# Fitting a minibinder to the nucleoid-associated protein DCX21_04910

The surface covered here is a long, methionine-rich helix, together with part of a later helix and a tail rich in glycine and phenylalanine. It belongs to DCX21_04910, a nucleoid-associated protein from Eubacteriales, and its partner is a three-helix minibinder of 63 residues. All structures and binding effects are computed, and none has been tested experimentally.

Target sequence: MGKRGGYAGGMPGNMANIMKQAQKMQQKMEETNKSVDEMECSASSGGGAVTAVVNGKREFVSIKISPDAVDPDDVETLEDLVLAAVNEAMKKMEETRSEEMAKVTGGFGGFSGGGFPF

Starting binder: SPMIRKLFRVFKKIIDLFAETNPEFADFLRKQLKEVEKMDDEEEQEELLEQILKIMIEFKRQQ

Co-folded model of the target and the binder:
């Protein structure tokens, strides 16, 4: 006759509470990660001459060029404006991530947090 | 115990989700989780997993 020897009760403990909270967080993150993929950052160059938009997947979704920025005799200036706009938009997207990491690392005391790996 | 192994599996999944948008934070968490997984004392593991969970929750709240 098989008994479940060795474990008393089967009542939930602190580990079961941790599991419940972790699973809830996993589900919430699956939902929010879909909305992060849709997140957008934009940047402009030349006082609005070129505007670039990048999404959370790091894909550029649009580039808008003012007709006032278009000079057929000076294509190099337009190329420079496009590069500036796309690079700044990507930089903004990356900066949001760095800010969030710094907040959490500060809570651990960084690498020097008392030598405590946890 | 089978519960703590399940818990490590769930934590690894959460960390993979963080990696999609915050790869540096995910790498930090993986390092911490590996150290906890090596420990012999399940009560100590439980306490540290709870601390890691609180850090993940707080990081997410600030986004």
């Amino acid at each position: 006759m098989g008994k479940r020897g060795g474990y008393a009760g089967g009542m939930p403990g602190n580990m079961a509470n941790i599991m419940k909270q972790a699973q809830k967080m996993q589900q919430k993150m699956e939902e929010t990660n879909k909305s992060v993929d849709e997140m957008e950052c934009s940047a402009s160059s030349g006082g609005g001459a070129v505007t670039a938009v990048v999404n959370g997947k790091r894909e550029f979704v649009s580039i808008k060029i003012s007709p006032d920025a278009v000079d057929p005799d000076d294509v190099e200036t337009l190329e420079d404006l496009v590069l500036a706009a796309v690079n700044e938009a990507m930089k903004k997207m990356e900066e949001t991530r760095s800010e969030e990491m710094a907040k959490v690392t500060g809570g651990f005391g960084g690498f020097s947090g008392g030598g405590f790996p946890f | 115990s089978p519960m703590i192994r399940k818990l490590f599996r769930v934590f690894k999944k959460i960390i993979d989700l963080f990696a999609e948008t915050n790869p540096e934070f995910a790498d930090f968490l993986r390092k911490q989780l590996k150290e906890v997984e090596k420990m012999d004392d399940e009560e100590e593991q439980e306490e540290l997993l709870e601390q890691i969970l609180k850090i993940m929750i707080e990081f997410k709240r600030q986004q």

Each variant is built on, and compared with, the best design so far, called the template. Edits always refer to the binder, and target residues are marked as such.

## Helix 1 and the outer contacts

S1A/P2I/E24L changes two N-terminal residues with no steady target contact and a helix 2 glutamate that grazes target M101. This variant is predicted to be a weaker binder than the template. It cannot be placed reliably on the target, so the contacts offer no explanation.

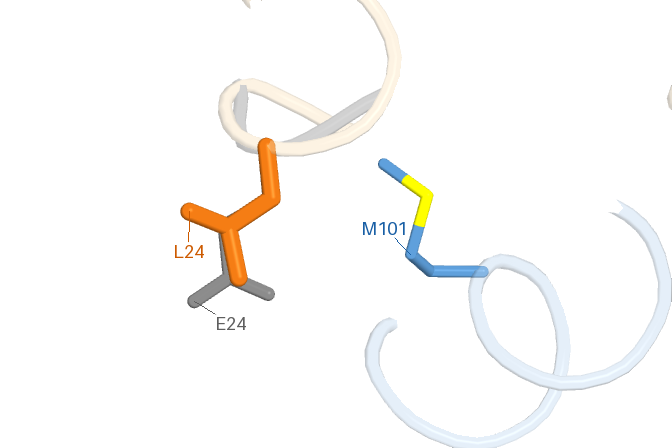
E24L beside target M101, with the variant overlaid on the earlier pose, the old side chain gray, the new one orange and the target blue. Dashes in these pictures mark polar contacts in a single prediction; a bond that most other predictions lack is treated as absent in the text.

L7M/V10P/F59L alters helix 1, where L7 meets target I18 and M19 and V10 meets target A22 and Q23, and helix 3, where F59 touches target V104. Its affinity is estimated to be far below the template's. The pose is again uncertain, but proline lacks the backbone NH that a helix needs, making V10P a plausible culprit.

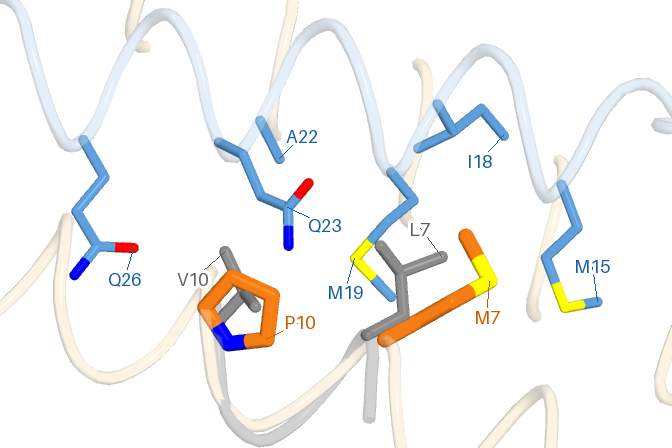
L7M and V10P, overlaid on the earlier pose, near target M15, I18, M19, A22, Q23 and Q26.

## Helix 3 and the methionine-rich face

K60L replaces a helix 3 lysine lying against target M29 and T32. Predicted binding is greatly enhanced, and this variant becomes the template. The pose shifts: L60 settles against target M101, V104 and T105, while binder I14 and L53 both reach target M25. Leucine probably suits this largely nonpolar patch because it can be covered without burying a charge.

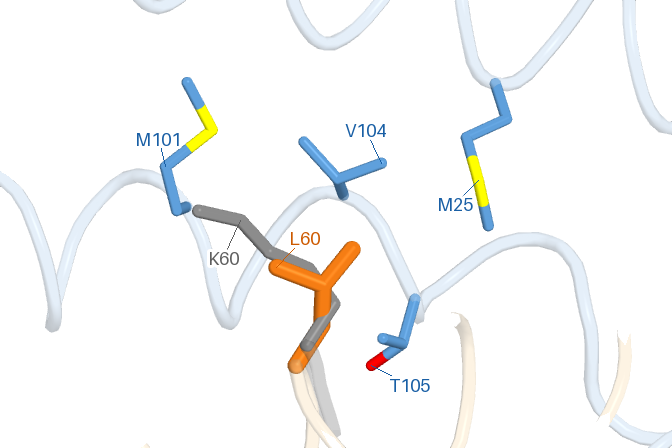
K60L with target M25, M101, V104 and T105, the old binder overlaid on the new pose.

V10Y/E20H/K54Y changes the valine beside target A22 and Q23, a glutamate hydrogen-bonded to target N33, and a lysine touching target F111. It is likely a setback. Y10 forms a hydrogen bond to target Q23, but H20 and Y54 find no steady partners, and their losses may outweigh that gain.

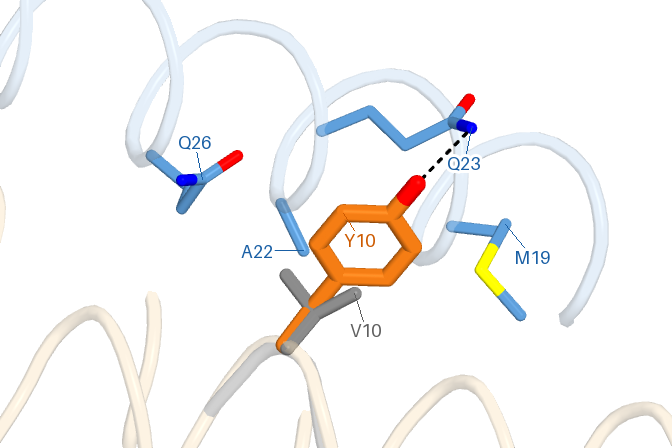
V10Y with target M19, A22, Q23 and Q26, the old binder overlaid on the new pose.

L7A/L53S/E58T shortens L7, which covers target I18 and M19, L53, which covers target M25 and F111, and E58, which brushes target G114. The result is a much weaker binder in the model. A7 only skims the target, and S53 and T58 lose touch. Removing two leucines probably leaves nonpolar surface poorly covered.

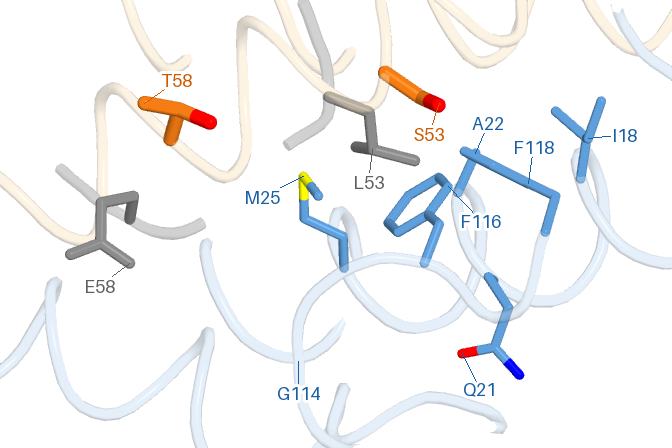
L53S and E58T near target I18, Q21, A22, M25, G114, F116 and F118.

V10S/L60E puts polar residues in place of V10, beside target A22 and Q23, and L60, on target M101, V104 and T105. Estimated affinity falls far below the template's. The pose moves, with S10 meeting target M19 and E60 leaving its patch for target M25. Although two edits are involved, this fits a preference for leucine over either charge at position 60.

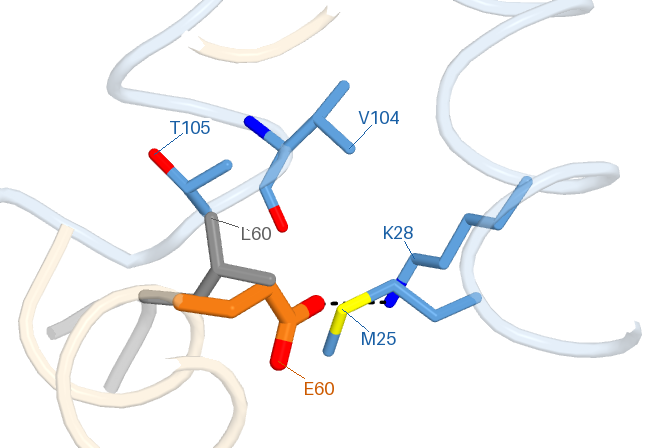
L60E with target M25, K28, V104 and T105, the old binder overlaid on the new pose.

L17Y/K54R/F59L edits L17, against target Q26, M29 and E30, K54, against target F111, and F59, now without a steady contact. Predicted binding is sharply diminished. Y17 reaches target M29, E30 and N33, and R54 keeps its partner, but the pose shifts and binder L53 loses target M25. The bulky tyrosine may be displacing the helix.

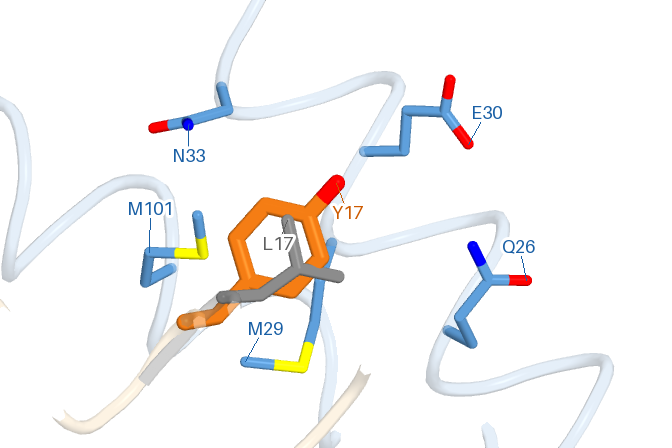
L17Y among target Q26, M29, E30, N33 and M101.

L53F/R61P changes the leucine on target M25 and F111 and an arginine touching target T105 and S112. It is likely a large setback. In a shifted pose, F53 meets target I18, Q21 and A22, and P61 lies along target A102 to T105. Either the larger ring or a proline distorting the end of helix 3 could be responsible.

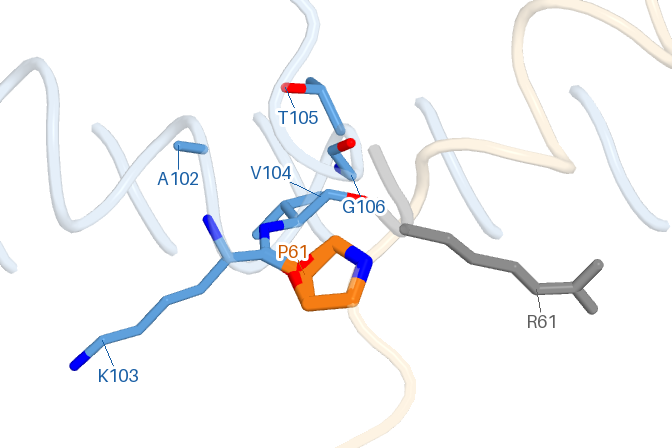
R61P beside target A102, K103, V104, T105 and G106, the old binder overlaid on the new pose.

## The end of helix 1 and the second target helix

L17A/T21L shrinks the leucine on target Q26, M29 and E30 and enlarges a threonine that touches target R97. This variant is predicted to bind more strongly and becomes the template. A17 keeps target M29 and makes a backbone hydrogen bond to target N33, while L21 spans target R97, S98 and M101. Alanine may let the helix sit closer as leucine extends the nonpolar contact, though neither edit is tested alone.

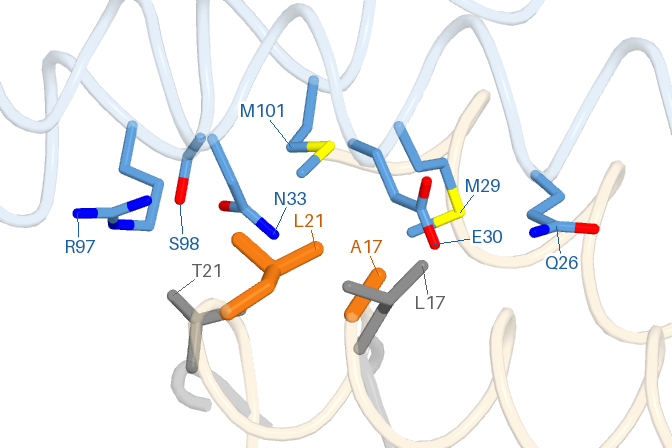
L17A and T21L with target Q26, M29, E30, N33, R97, S98 and M101.

L21E/E58N replaces that leucine on target R97, S98 and M101, along with a glutamate grazing target F116. Its affinity is estimated to be lower than the template's. E21 forms salt bridges with target R58 and R97 but gives up target S98 and M101, and N58 has no steady partner. Exposed charge pairs, which compete with water, may not repay the lost packing.

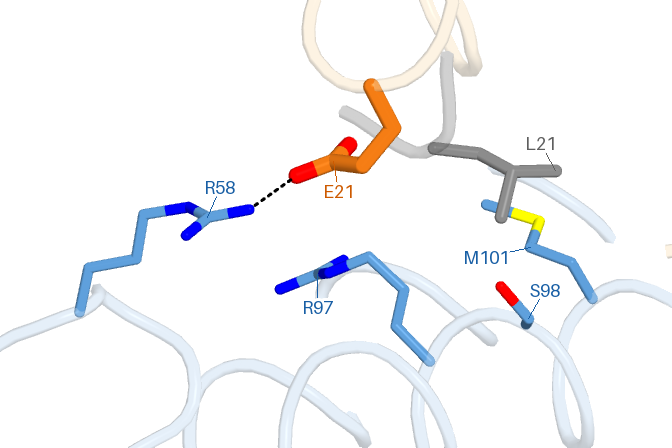
L21E with target R58, R97, S98 and M101.

I57V trims one carbon from a helix 3 residue touching target M25, F108 and F111. Predicted binding is preserved, and the template stays. V57 loses target F111 but holds the other two, suggesting that this contact is dispensable.

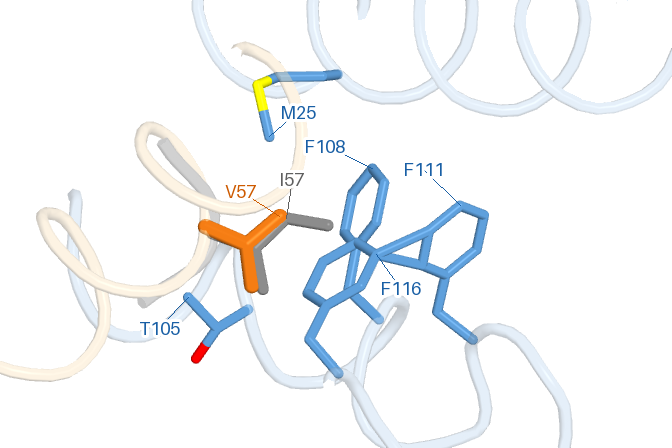
I57V near target M25, T105, F108, F111 and F116.

L21H/Q63N edits L21, on target R97, S98 and M101, and the terminal Q63, beside target S98. It is likely a step backward. H21 hydrogen-bonds to target R97, and N63 to target S98 through a backbone group. As with glutamate, polar bonds at position 21 seem a poor exchange for covering target M101.

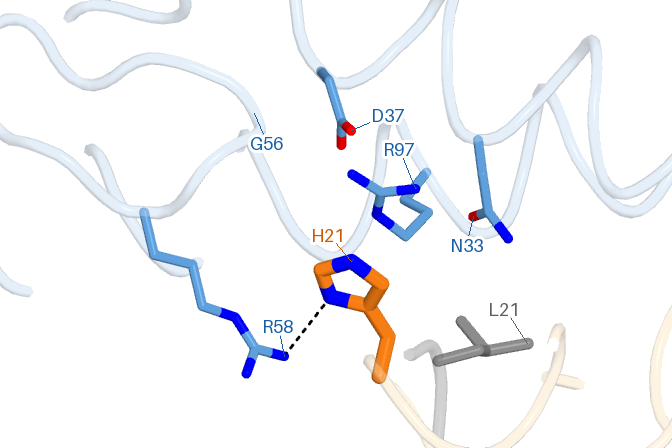
L21H with target N33, D37, G56, R58 and R97, the old binder overlaid on the new pose.

## The middle of the interface

V10P/F18R/Q63M changes V10, on target A22, Q23 and Q26, F18, on target M29, and Q63, on target S98. The model makes this a far weaker binder, with no dependable placement. Both a mid-helix proline and a charge at a nonpolar contact are reasonable suspects.

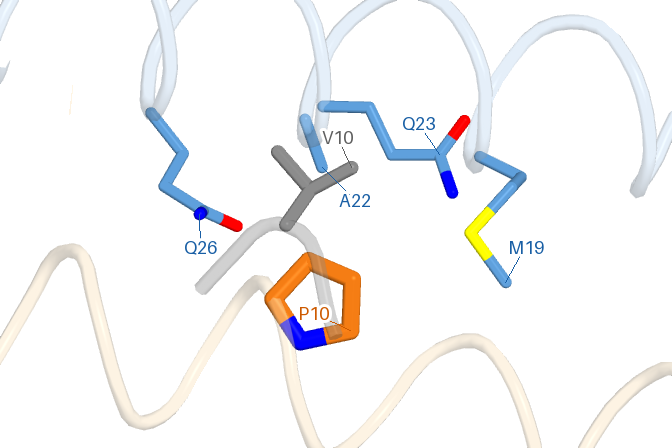
V10P beside target M19, A22, Q23 and Q26.

E43L/L53K/R61M alters E43, which has no steady contact, L53, on target Q21 and M25, and R61, which touches target T105 and hydrogen-bonds to the backbone of target F108. Estimated affinity is far lower than the template's. K53 hydrogen-bonds to target Q21 but leaves target M25, M61 loses the backbone bond, and L43 stays unengaged. All three replacements for L53 abandon target M25, which suggests a need for leucine's shape, although each comes with other edits.

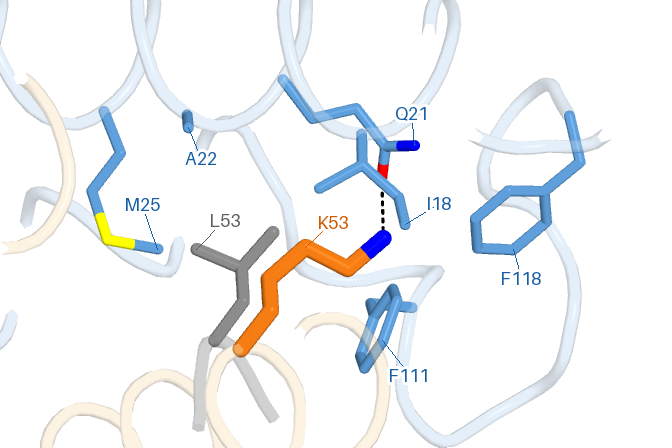
L53K near target I18, Q21, A22, M25, F111 and F118.

F18K alone replaces the ring resting on target M29. Predicted binding is greatly diminished, and the pose becomes uncertain. This single edit pins the loss on position 18, where a charge may upset either the methionine contact or the binder's own fold.

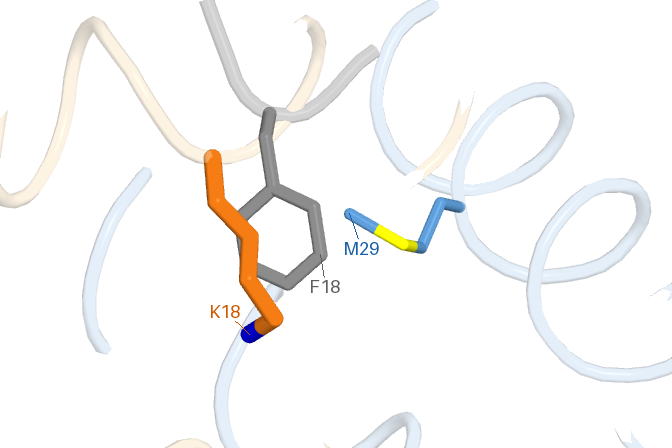
F18K beside target M29.

E20K/E46S/I57L touches three regions. E20 contacts target N33 and R97 and forms a salt bridge with target R58; E46 hydrogen-bonds to target N14 and M15; and I57 meets target M25, F108 and F111. The combination is likely an improvement and becomes the template. K20 pairs with target D37 instead, L57 trades target F111 for T105, and S46 makes only glancing contact. The new charge pair or a better fit at 57 may explain the gain, but their shares cannot be separated.

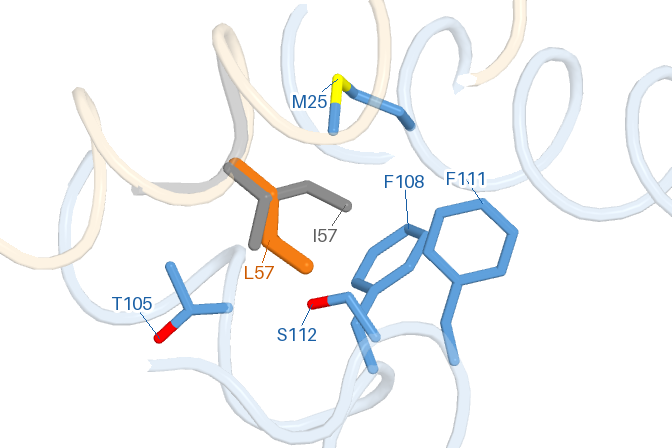
I57L with target M25, T105, F108, F111 and S112.

## The nonpolar side of helix 1

I4E/L21F replaces I4, on target M15, and L21, on target R97, S98 and M101. This variant is expected to bind more weakly than the template. E4 loses its contact, while F21 keeps target R97 and M101 but not S98. The loss could reflect uncovering target M15, an awkward fit for the ring, or both.

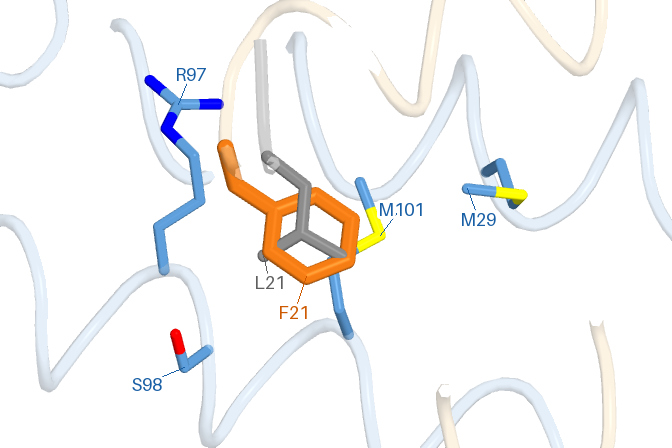
L21F with target M29, R97, S98 and M101.

F18L/E58T changes the phenylalanine on target M29 and a glutamate without steady contacts. Its affinity is estimated to be close to the template's, so the edits are not kept. L18 still touches target M29, and T58 remains free. Position 18 apparently needs nonpolar bulk, but not necessarily a ring.

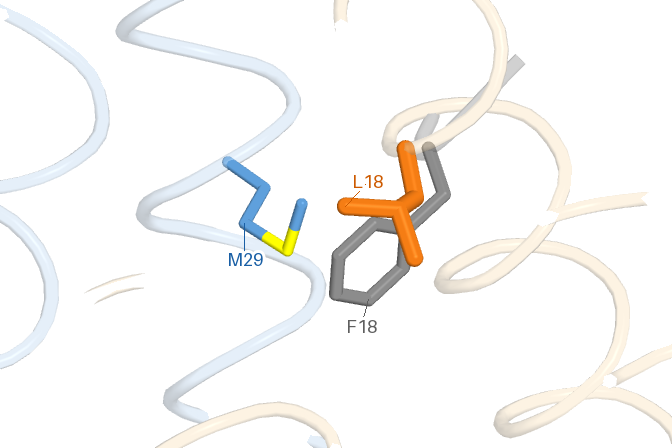
F18L beside target M29.

F18D/L21Q/Q63I edits F18, on target M29, L21, on target R97, S98 and M101, and Q63, which hydrogen-bonds to target S98 and touches target A102. Predicted binding is severely diminished. D18 hardly reaches the target, Q21 keeps only target R97, I63 loses the hydrogen bond, and binder K20 loses its salt bridge. Making two nonpolar contacts polar probably loosens this end of helix 1.

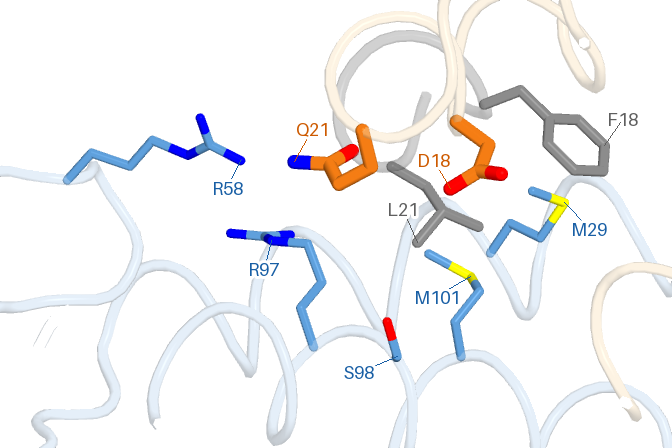
L21Q and F18D with target M29, R58, R97, S98 and M101.

## What this surface asks of a binder

The best design carries L17A/E20K/T21L/E46S/I57L/K60L. It has a confidently modelled interface and is predicted to bind far better than the starting binder.

Final binder: SPMIRKLFRVFKKIIDAFAKLNPEFADFLRKQLKEVEKMDDEEEQSELLEQILKIMLEFLRQQ

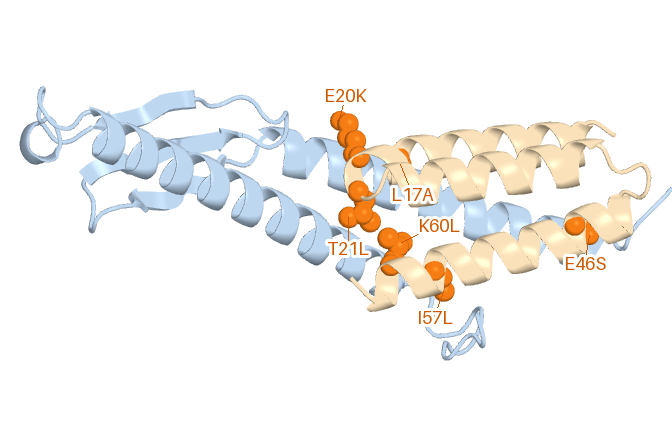
The final complex, with the target pale blue, the binder pale orange and side chains that differ from the start as orange spheres.

The predictions favor continuous nonpolar cover for the target's methionines. Binder I4, L7, V10, F11 and I14 line the target helix from M15 to Q26, while binder L53 and L57 cover target M25. The clearest single gain comes from leucine at 60, which finally contacts target M29, M101 and V104. Position 18 accepts phenylalanine or leucine, and position 57 tolerates several branched nonpolar side chains.

At the end of helix 1, the predictions favor a small residue at 17 with leucine at 21, and lysine at 20 facing target D37, although these gains all come from combined edits. They argue against charge at 18, 53 or 60, polar replacements at 21, prolines within the helices, and giving up methionine contacts to gain a hydrogen bond or salt bridge.